# Mutating a minibinder against a cytochrome P450

The target is a cytochrome P450 from Cyanophyceae.

Target sequence: MTIQSIIGIMGPGNNALAAERELAYALGKAVAQQGWILLTGGRPAGVMEAASQGAASVGGTVLGILPDDKGIDIAHGVTLPIVTGMGHARNAINVLSSHGIIACGLGLGTVSEIALALKAQKPVVLMPYSSLTQEFFEYLAPGQFYMTDDVKLCIKHLQSALHPS

Starting binder sequence: MPFMNRKEMLDFVIDALFAAEEFAEENGEEDTEESVDELLRQLLRGLKIYRKLAKENGGDDDDDDDD

Modelled complex:
């Protein structure tokens, strides 16, 4: 049995910008086109929903790791909802279950997941953030992330990180 | 004040962000890009000051012209 690669896409929910949602959709689609499983926080909001819809548009498998114990507020496009009841503590599941992580947009949950991913030494791609945010993570984890605004370069980086030569 | 290596600083940041997230949830507040930027600015400033102090009692800071 072969373990399929899981790529997490992290980003803000209700406060996601339109450009961030558009990028998340493209990223989710690109992840699915690689034959990778998409993982998101599963909620019907912002980056989580846009990425899920992008992957679903090409028939991708989408793991949604839901924070509540109800399992009824599920992003469109999620194919495998995982109900945790852990609240924001489920962010550790998001990070540790992912073989690589893409962050798109800025929010407390997203920054927390980036920090967890850097601690776990997961491959991390940051879609462009402010110079302050870049400086912040470079100070804490120098050389441990890649930054690009290009979906193809993001995917190429993850391909290389998941299959080092 | 105890010295923190980068892994320990990352743990501190993770704990601080978790607490901030918990506090925002308990008070029904949503973060904004601006509030997150400000939090990161303050954390970075604090970490840099802490690391400078932890470089020892060498005492006199050089007359560095950075600032």
């Amino acid at each position: 049995m072969t373990i399929q690669s899981i790529i997490g896409i992290m980003g803000p929910g209700n406060n996601a910008l339109a450009a961030e949602r558009e990028l998340a959709y493209a990223l989710g689609k690109a992840v699915a086109q690689q034959g990778w499983i998409l993982l998101t926080g599963g909620r019907p909001a912002g980056v989580m929903e846009a990425a899920s819809q992008g992957a679903a548009s090409v028939g991708g498998t989408v793991l949604g790791i839901l924070p509540d114990d109800k399992g009824i507020d599920i992003a469109h496009g999620v194919t495998l909802p995982i109900v945790t009841g852990m609240g924001h503590a489920r962010n550790a599941i998001n990070v540790l279950s992912s073989h690589g992580i893409i962050a798109c947009g800025l929010g407390l949950g997203t920054v927390s997941e980036i920090a967890l991913a850097l601690k776990a030494q997961k491959p991390v791609v940051l879609m462009p953030y402010s110079s302050l945010t870049q400086e912040f993570f470079e100070y804490l984890a120098p050389g441990q992330f890649y930054m690009t605004d290009d979906v193809k370069l993001c995917i190429k980086h993850l391909q290389s990180a998941l299959h080092p030569s | 004040m105890p010295f923190m290596n980068r892994k320990e600083m990352l743990d501190f940041v993770i704990d601080a962000l978790f607490a901030a997230e918990e506090f925002a949830e308990e008070n029904g507040e949503e973060d904004t890009e601006e509030s997150v930027d400000e939090l990161l600015r303050q954390l970075l400033r604090g970490l840099k000051i802490y690391r400078k102090l932890a470089k020892e009692n060498g005492g006199d800071d050089d007359d560095d012209d950075d600032d």

Every structure and binding effect described here is a prediction; nothing has been measured.

## D11I + R51I

Which way does D11I + R51I shift affinity? Downward, and by a large predicted margin. The binder's Asp11, on helix 1, forms a salt bridge with target Lys119. Isoleucine still touches the lysine but cannot pair with its charge. Binder Ile51 sits more closely against target Tyr139 than arginine does, so the missing bridge is the likelier cause. The starting design remains the current lead.

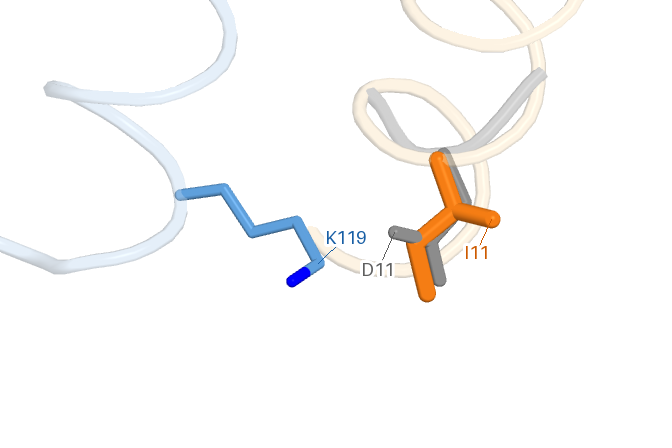
D11I beside target Lys119, with the old side chain gray, the new one orange and the target blue. Here and below, any dashes link polar atoms that lie close in one sampled model; the text goes by what most predictions agree on, which may be fewer bonds.

## L40I + R41E

Tighter or looser after L40I + R41E? Neither, really, in the prediction. On binder helix 2, Ile40 keeps leucine's contacts with target Thr133 and Phe136 and trades Val111 for Leu132. Binder residue 41 rests against target Leu132 with either charge, suggesting that charge matters little there. Neither mutation is kept.

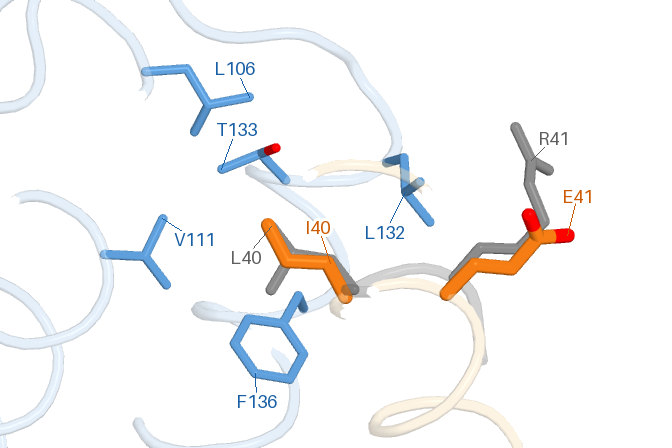
L40I + R41E with target Val111, Leu132, Thr133 and Phe136.

## K7R + L44Y

Is K7R + L44Y a gain-of-binding variant? Yes, it is predicted to gain binding. Binder Leu44 lies against target Glu135, Phe136 and Tyr139; tyrosine keeps these and also reaches Leu132. Binder Val36 picks up target Val111, although binder Lys48 loses its salt bridge to target Glu135. Binder residue 7 has no lasting contact either way, so the broad aromatic ring is the plausible explanation, though it is not tested alone. Both mutations enter the current lead.

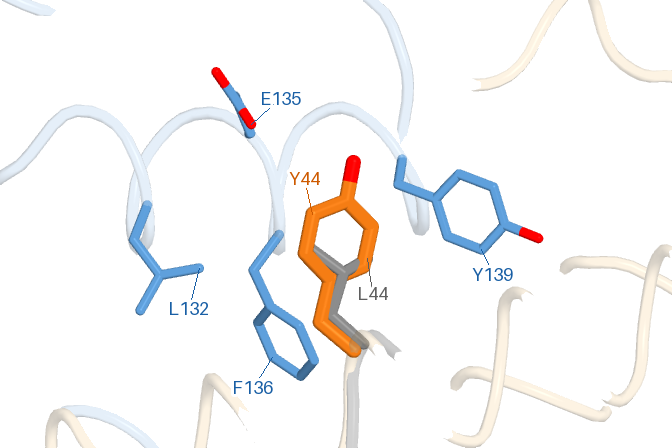
L44Y with target Leu132, Glu135, Phe136 and Tyr139.

## D37L + L40F

Does D37L + L40F help or hurt? It hurts predicted binding badly. Binder Leu37 settles against target Leu106 and Leu132, which aspartate only grazes, and binder Phe40 adds target Leu106, Leu132 and Phe137 to leucine's contacts. On the other helix, however, binder Glu21 loses target Leu108 and its hydrogen bond to Ser112. The added bulk may shift how the whole binder sits. The pair is dropped.

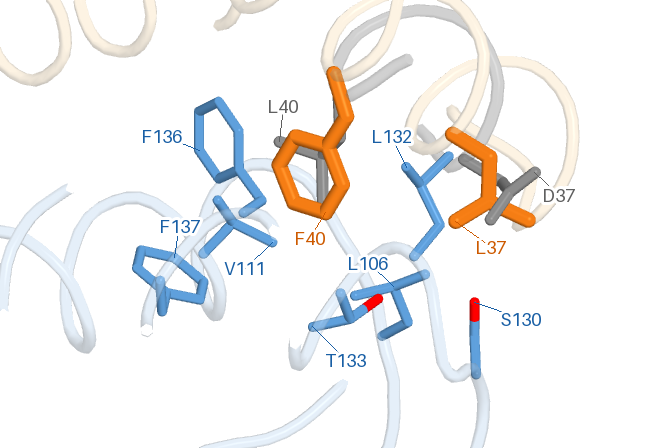
D37L + L40F with target Leu106, Val111, Leu132, Phe136 and Phe137.

## D31L + L39V

In which direction does D31L + L39V move affinity? Downward; it is expected to drop. In the binder's loop, Leu31 keeps the backbone hydrogen bond to target Asn15 and the contact with Leu108, but lacks aspartate's bond to the Leu108 backbone. Binder residue 39 only skims target Leu108 before and after. Elsewhere, binder Glu21 and Val36 lose their respective links to target Ser112 and Val111. This trial cannot divide the blame, and the current lead stands.

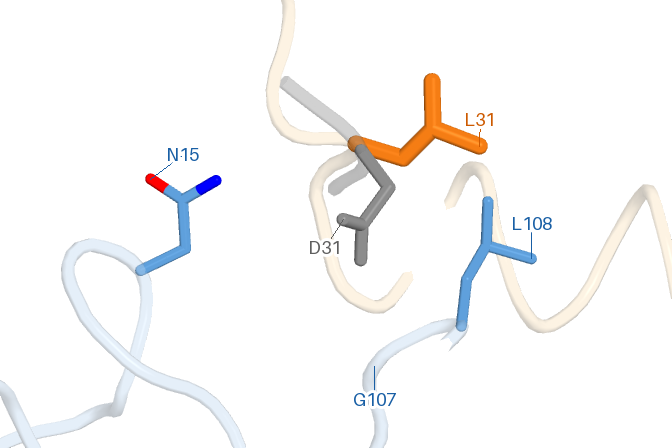
D31L with target Asn15, Gly107 and Leu108.

## L40W + R41K

Is binding tighter or looser with L40W + R41K? Far looser, by prediction. The binder can no longer be placed reliably, so there are no new contacts to read. Lysine is a mild substitute for arginine, whereas tryptophan is probably too large for the space binder Leu40 fills among target Val111, Thr133 and Phe136. Neither is adopted.

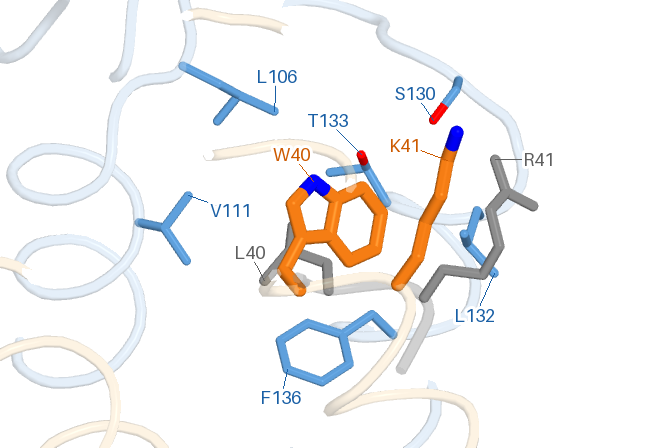
L40W + R41K with target Val111, Leu132, Thr133 and Phe136.

## L17K + E21Q

Should L17K + E21Q count as a gain in binding? No, it is a large computed loss, with no dependable bound structure. In the current lead, binder Leu17 nestles against target Val111 and Ser112, while binder Glu21 hydrogen-bonds to target His88, Asn91 and Ser112. Lysine would probably bury a charge, and glutamine may weaken that polar network. Both are discarded.

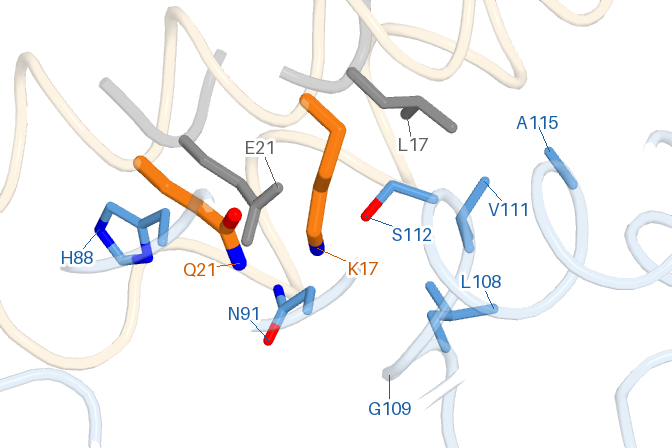
L17K + E21Q with target His88, Asn91, Val111 and Ser112.

## D31L + E33P

Will D31L + E33P help or hurt? It helps predicted binding. Binder Glu33 touches the target's Leu17 and Leu106 but sits near the like charge of target Glu20. Proline removes that repulsion, rests against target Asn15 and Leu106, and may suit the start of helix 2. Binder Leu31 again gives up the bond to the target Leu108 backbone. Binder Glu25 and Glu30 gain hydrogen bonds to the backbones of target His88 and Asn14 respectively, while binder Glu21 loses its bond to that histidine.

Since D31L also belongs to an earlier losing pair, proline seems the likelier contributor, though it is not isolated. Both mutations join the current lead.

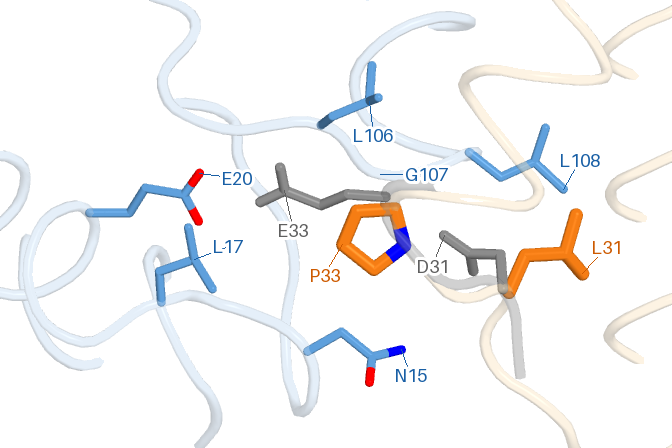
D31L + E33P with target Asn15, Glu20, Leu106 and Leu108.

## E22D + K55L

Where does E22D + K55L send affinity? In neither direction; it is predicted to stay about level. The shorter binder Asp22 hydrogen-bonds to target His88, where glutamate simply leans on it, apparently an even exchange. Binder residue 55 does not engage the target in either form. The current lead is unchanged.

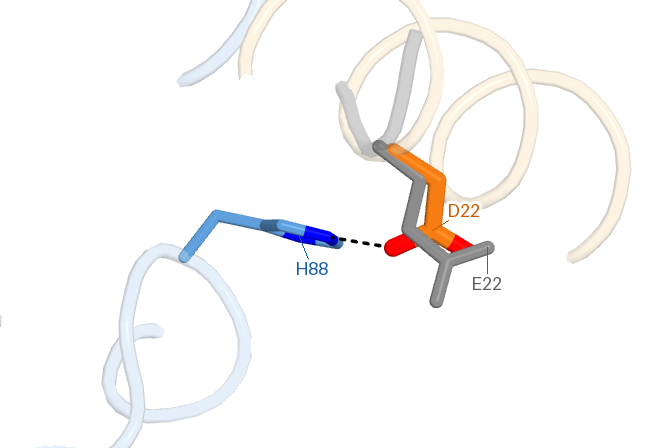
E22D beside target His88.

## M1L + L17A

Tighter or looser with M1L + L17A? Much looser, as modelled. Binder residue 1 stays off the interface. Binder Ala17 still touches target Val111 and Ser112, but presumably fills the space poorly compared with leucine. Nearby, binder Glu21 loses its hydrogen bonds to target Asn91 and Ser112, and binder Ile14 leaves target Lys119. The pair is set aside.

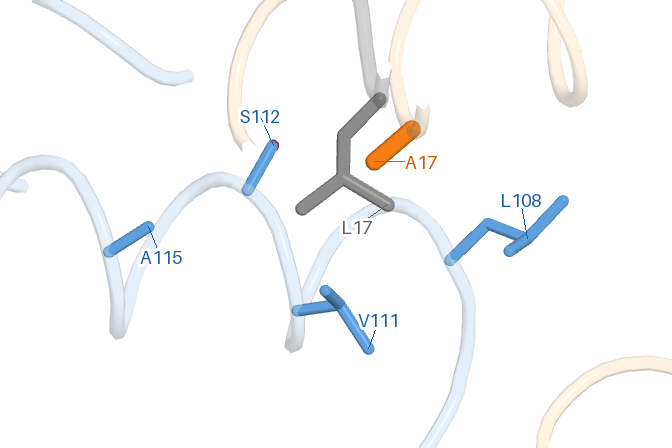
L17A with target Leu108, Val111, Ser112 and Ala115.

## L17A + F23A

Does L17A + F23A qualify as a gain-of-binding variant? No, its predicted binding falls sharply. Binder residue 23 makes no consistent target contact, though its ring could support the binder's own fold. Binder Ala17 keeps its neighbours, yet the same Glu21 and Ile14 interactions disappear, which points toward the shared mutation. Neither change is retained.

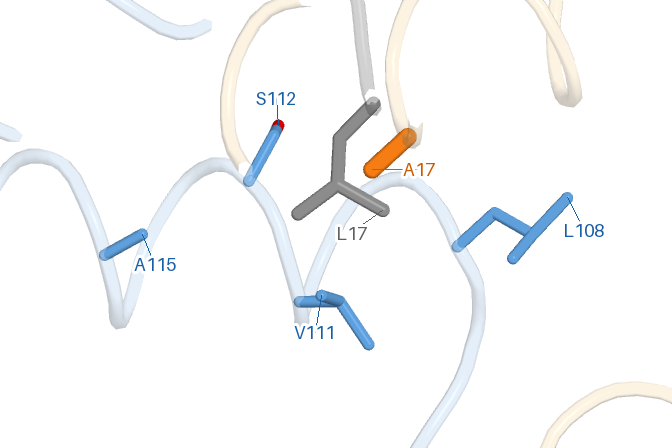
L17A among target Leu108, Val111, Ser112 and Ala115.

## L17H + P33L

Does L17H + P33L help or hurt? It hurts greatly in the prediction, and the binder's placement becomes uncertain. Histidine's polar ring may fit poorly against target Val111, while replacing binder Pro33 could disturb its contact with target Asn15. Either could be responsible, and the current lead holds.

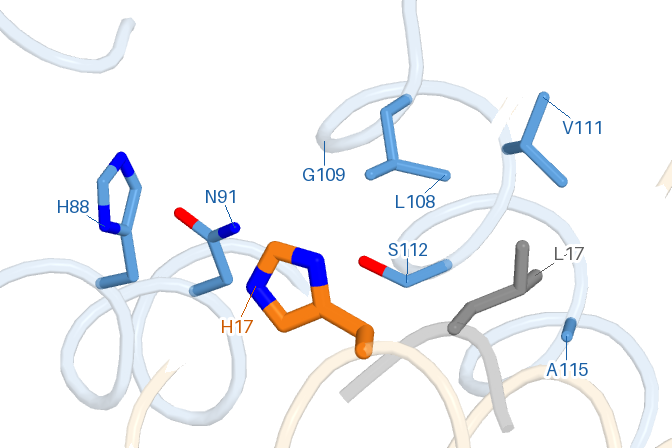
L17H with target His88, Asn91, Leu108, Val111 and Ser112.

## E22D + L40I

Up or down for affinity after E22D + L40I? Neither; it is expected to be about the same. Binder Asp22 again hydrogen-bonds to target His88. Binder Ile40 keeps target Val111 and Phe136 and swaps Thr133 for Leu132. Each mutation has now appeared in two neutral pairs, suggesting that both are tolerated, but neither is carried forward.

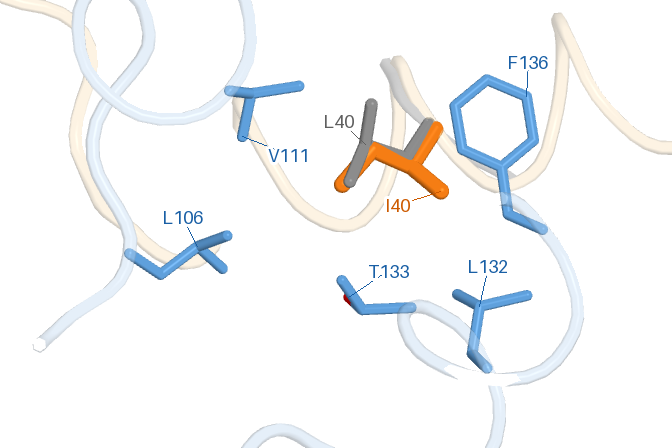
L40I with target Val111, Leu132, Thr133 and Phe136.

## L17A + L39V

Does L17A + L39V tighten or loosen binding? It loosens predicted binding considerably. Binder Val39 makes fuller contact with target Leu108, but binder Ala20 loses touch with that residue. With alanine at binder position 17, Glu21 again loses its bond to target Asn91. The valine contact apparently cannot make up for the missing leucine, and the pair is dropped.

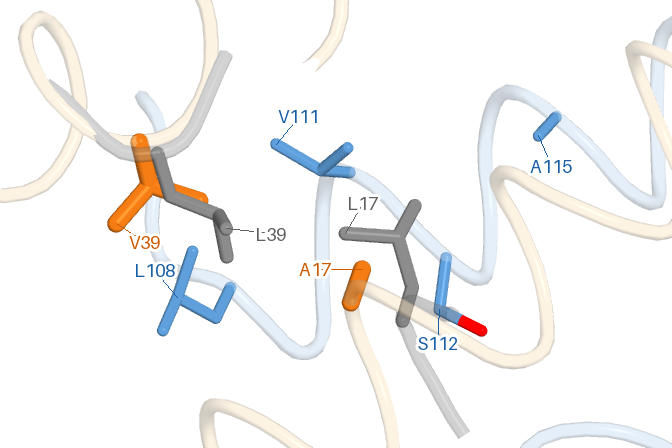
L17A + L39V with target Leu108, Val111, Ser112 and Ala115.

## M9R + L17A

Is binding gained with M9R + L17A? No, the modelled loss is large. Binder Met9 lies against target Tyr139, whereas arginine only brushes Tyr139 and Leu140. Binder Arg6 also loses its hydrogen bond to the target Tyr139 backbone and its contact with Pro142. Because every L17A variant fares poorly, arginine's own cost is unclear. The current lead stays.

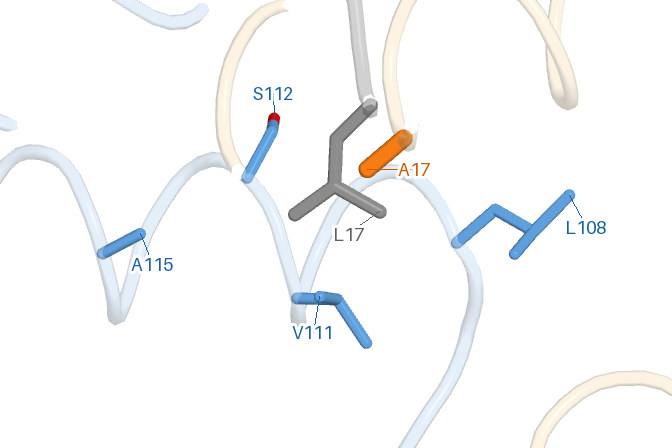
L17A facing target Leu108, Val111, Ser112 and Ala115.

## F18V + P33L

Help or harm from F18V + P33L? Substantial harm to predicted binding. Binder Phe18 covers target His88 and Ala89, which valine seems too short to reach. Binder Leu33 keeps target Leu106 but loses proline's contact with Asn15, and binder Glu21 loses its bond to target Asn91. Both mutations give up contacts, so neither can be singled out, and neither is kept.

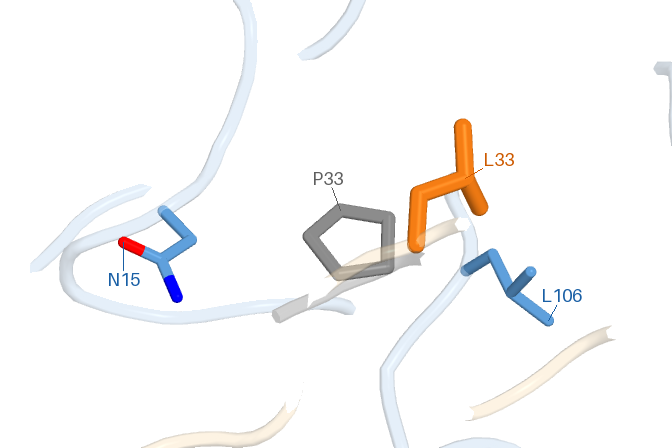
P33L with target Asn15 and Leu106.

## T32W + V36F

Which way does T32W + V36F push affinity? Steeply downward, by prediction, with no trustworthy bound arrangement. Binder Val36 fits against target Leu106, Gly107, Leu108 and Val111, where phenylalanine probably lacks room. Binder Thr32 only grazes target Asn15, but tryptophan could disrupt the binder's loop. The pair is rejected.

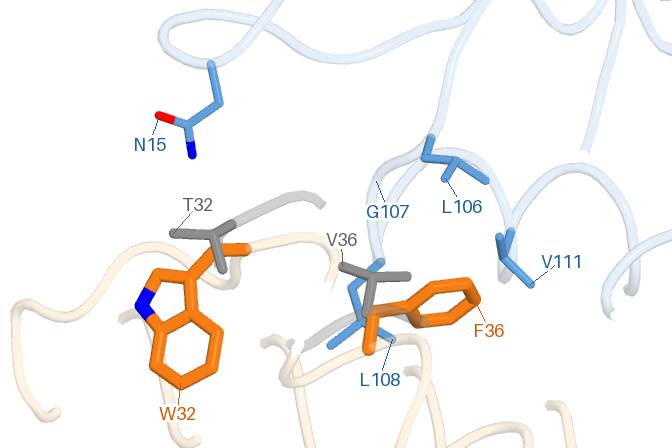
T32W + V36F with target Asn15, Leu106, Gly107, Leu108 and Val111.

## K7R + D31L + E33P + L44Y

The best design overall carries these four mutations. It is predicted to bind far better than the start, and its interface is modelled with confidence.

Final sequence: MPFMNRREMLDFVIDALFAAEEFAEENGEELTPESVDELLRQLYRGLKIYRKLAKENGGDDDDDDDD

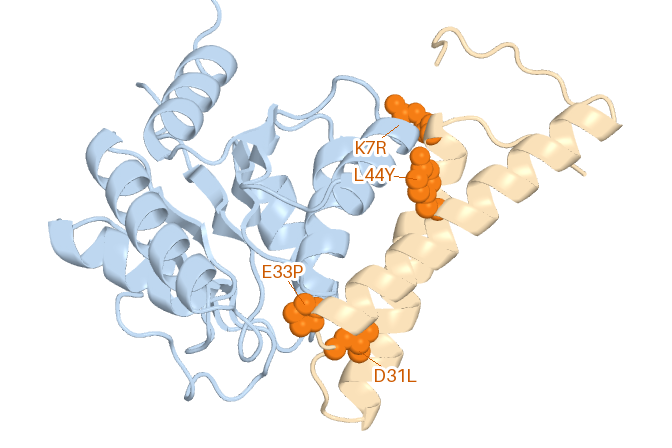
The final complex, with the target pale blue, the binder pale orange and side chains that differ from the start as orange spheres.

So what does this target want? On binder helix 1, the predictions favor leucine at 17 against target Val111 and Ser112, the most consistent lesson here. More tentatively, they favor an acid at 11 for target Lys119, an aromatic ring at 18 over target His88 and Ala89, and glutamate at 21 bonding to target Asn91 and Ser112. Binder Leu10, Val13 and Ile14 supply further nonpolar contact, though they are never varied.

On binder helix 2, the predictions favor proline over an acid at 33, near target Glu20, and a compact valine at 36. Leucine or isoleucine suits position 40, and tyrosine at 44 spreads across the target helix from Leu132 to Tyr139.

With the caution that mutations always come in pairs, the predictions argue against small, polar or charged residues at binder position 17, aromatic bulk at 36 or 40, and giving up the salt bridge at 11 or the ring at 18.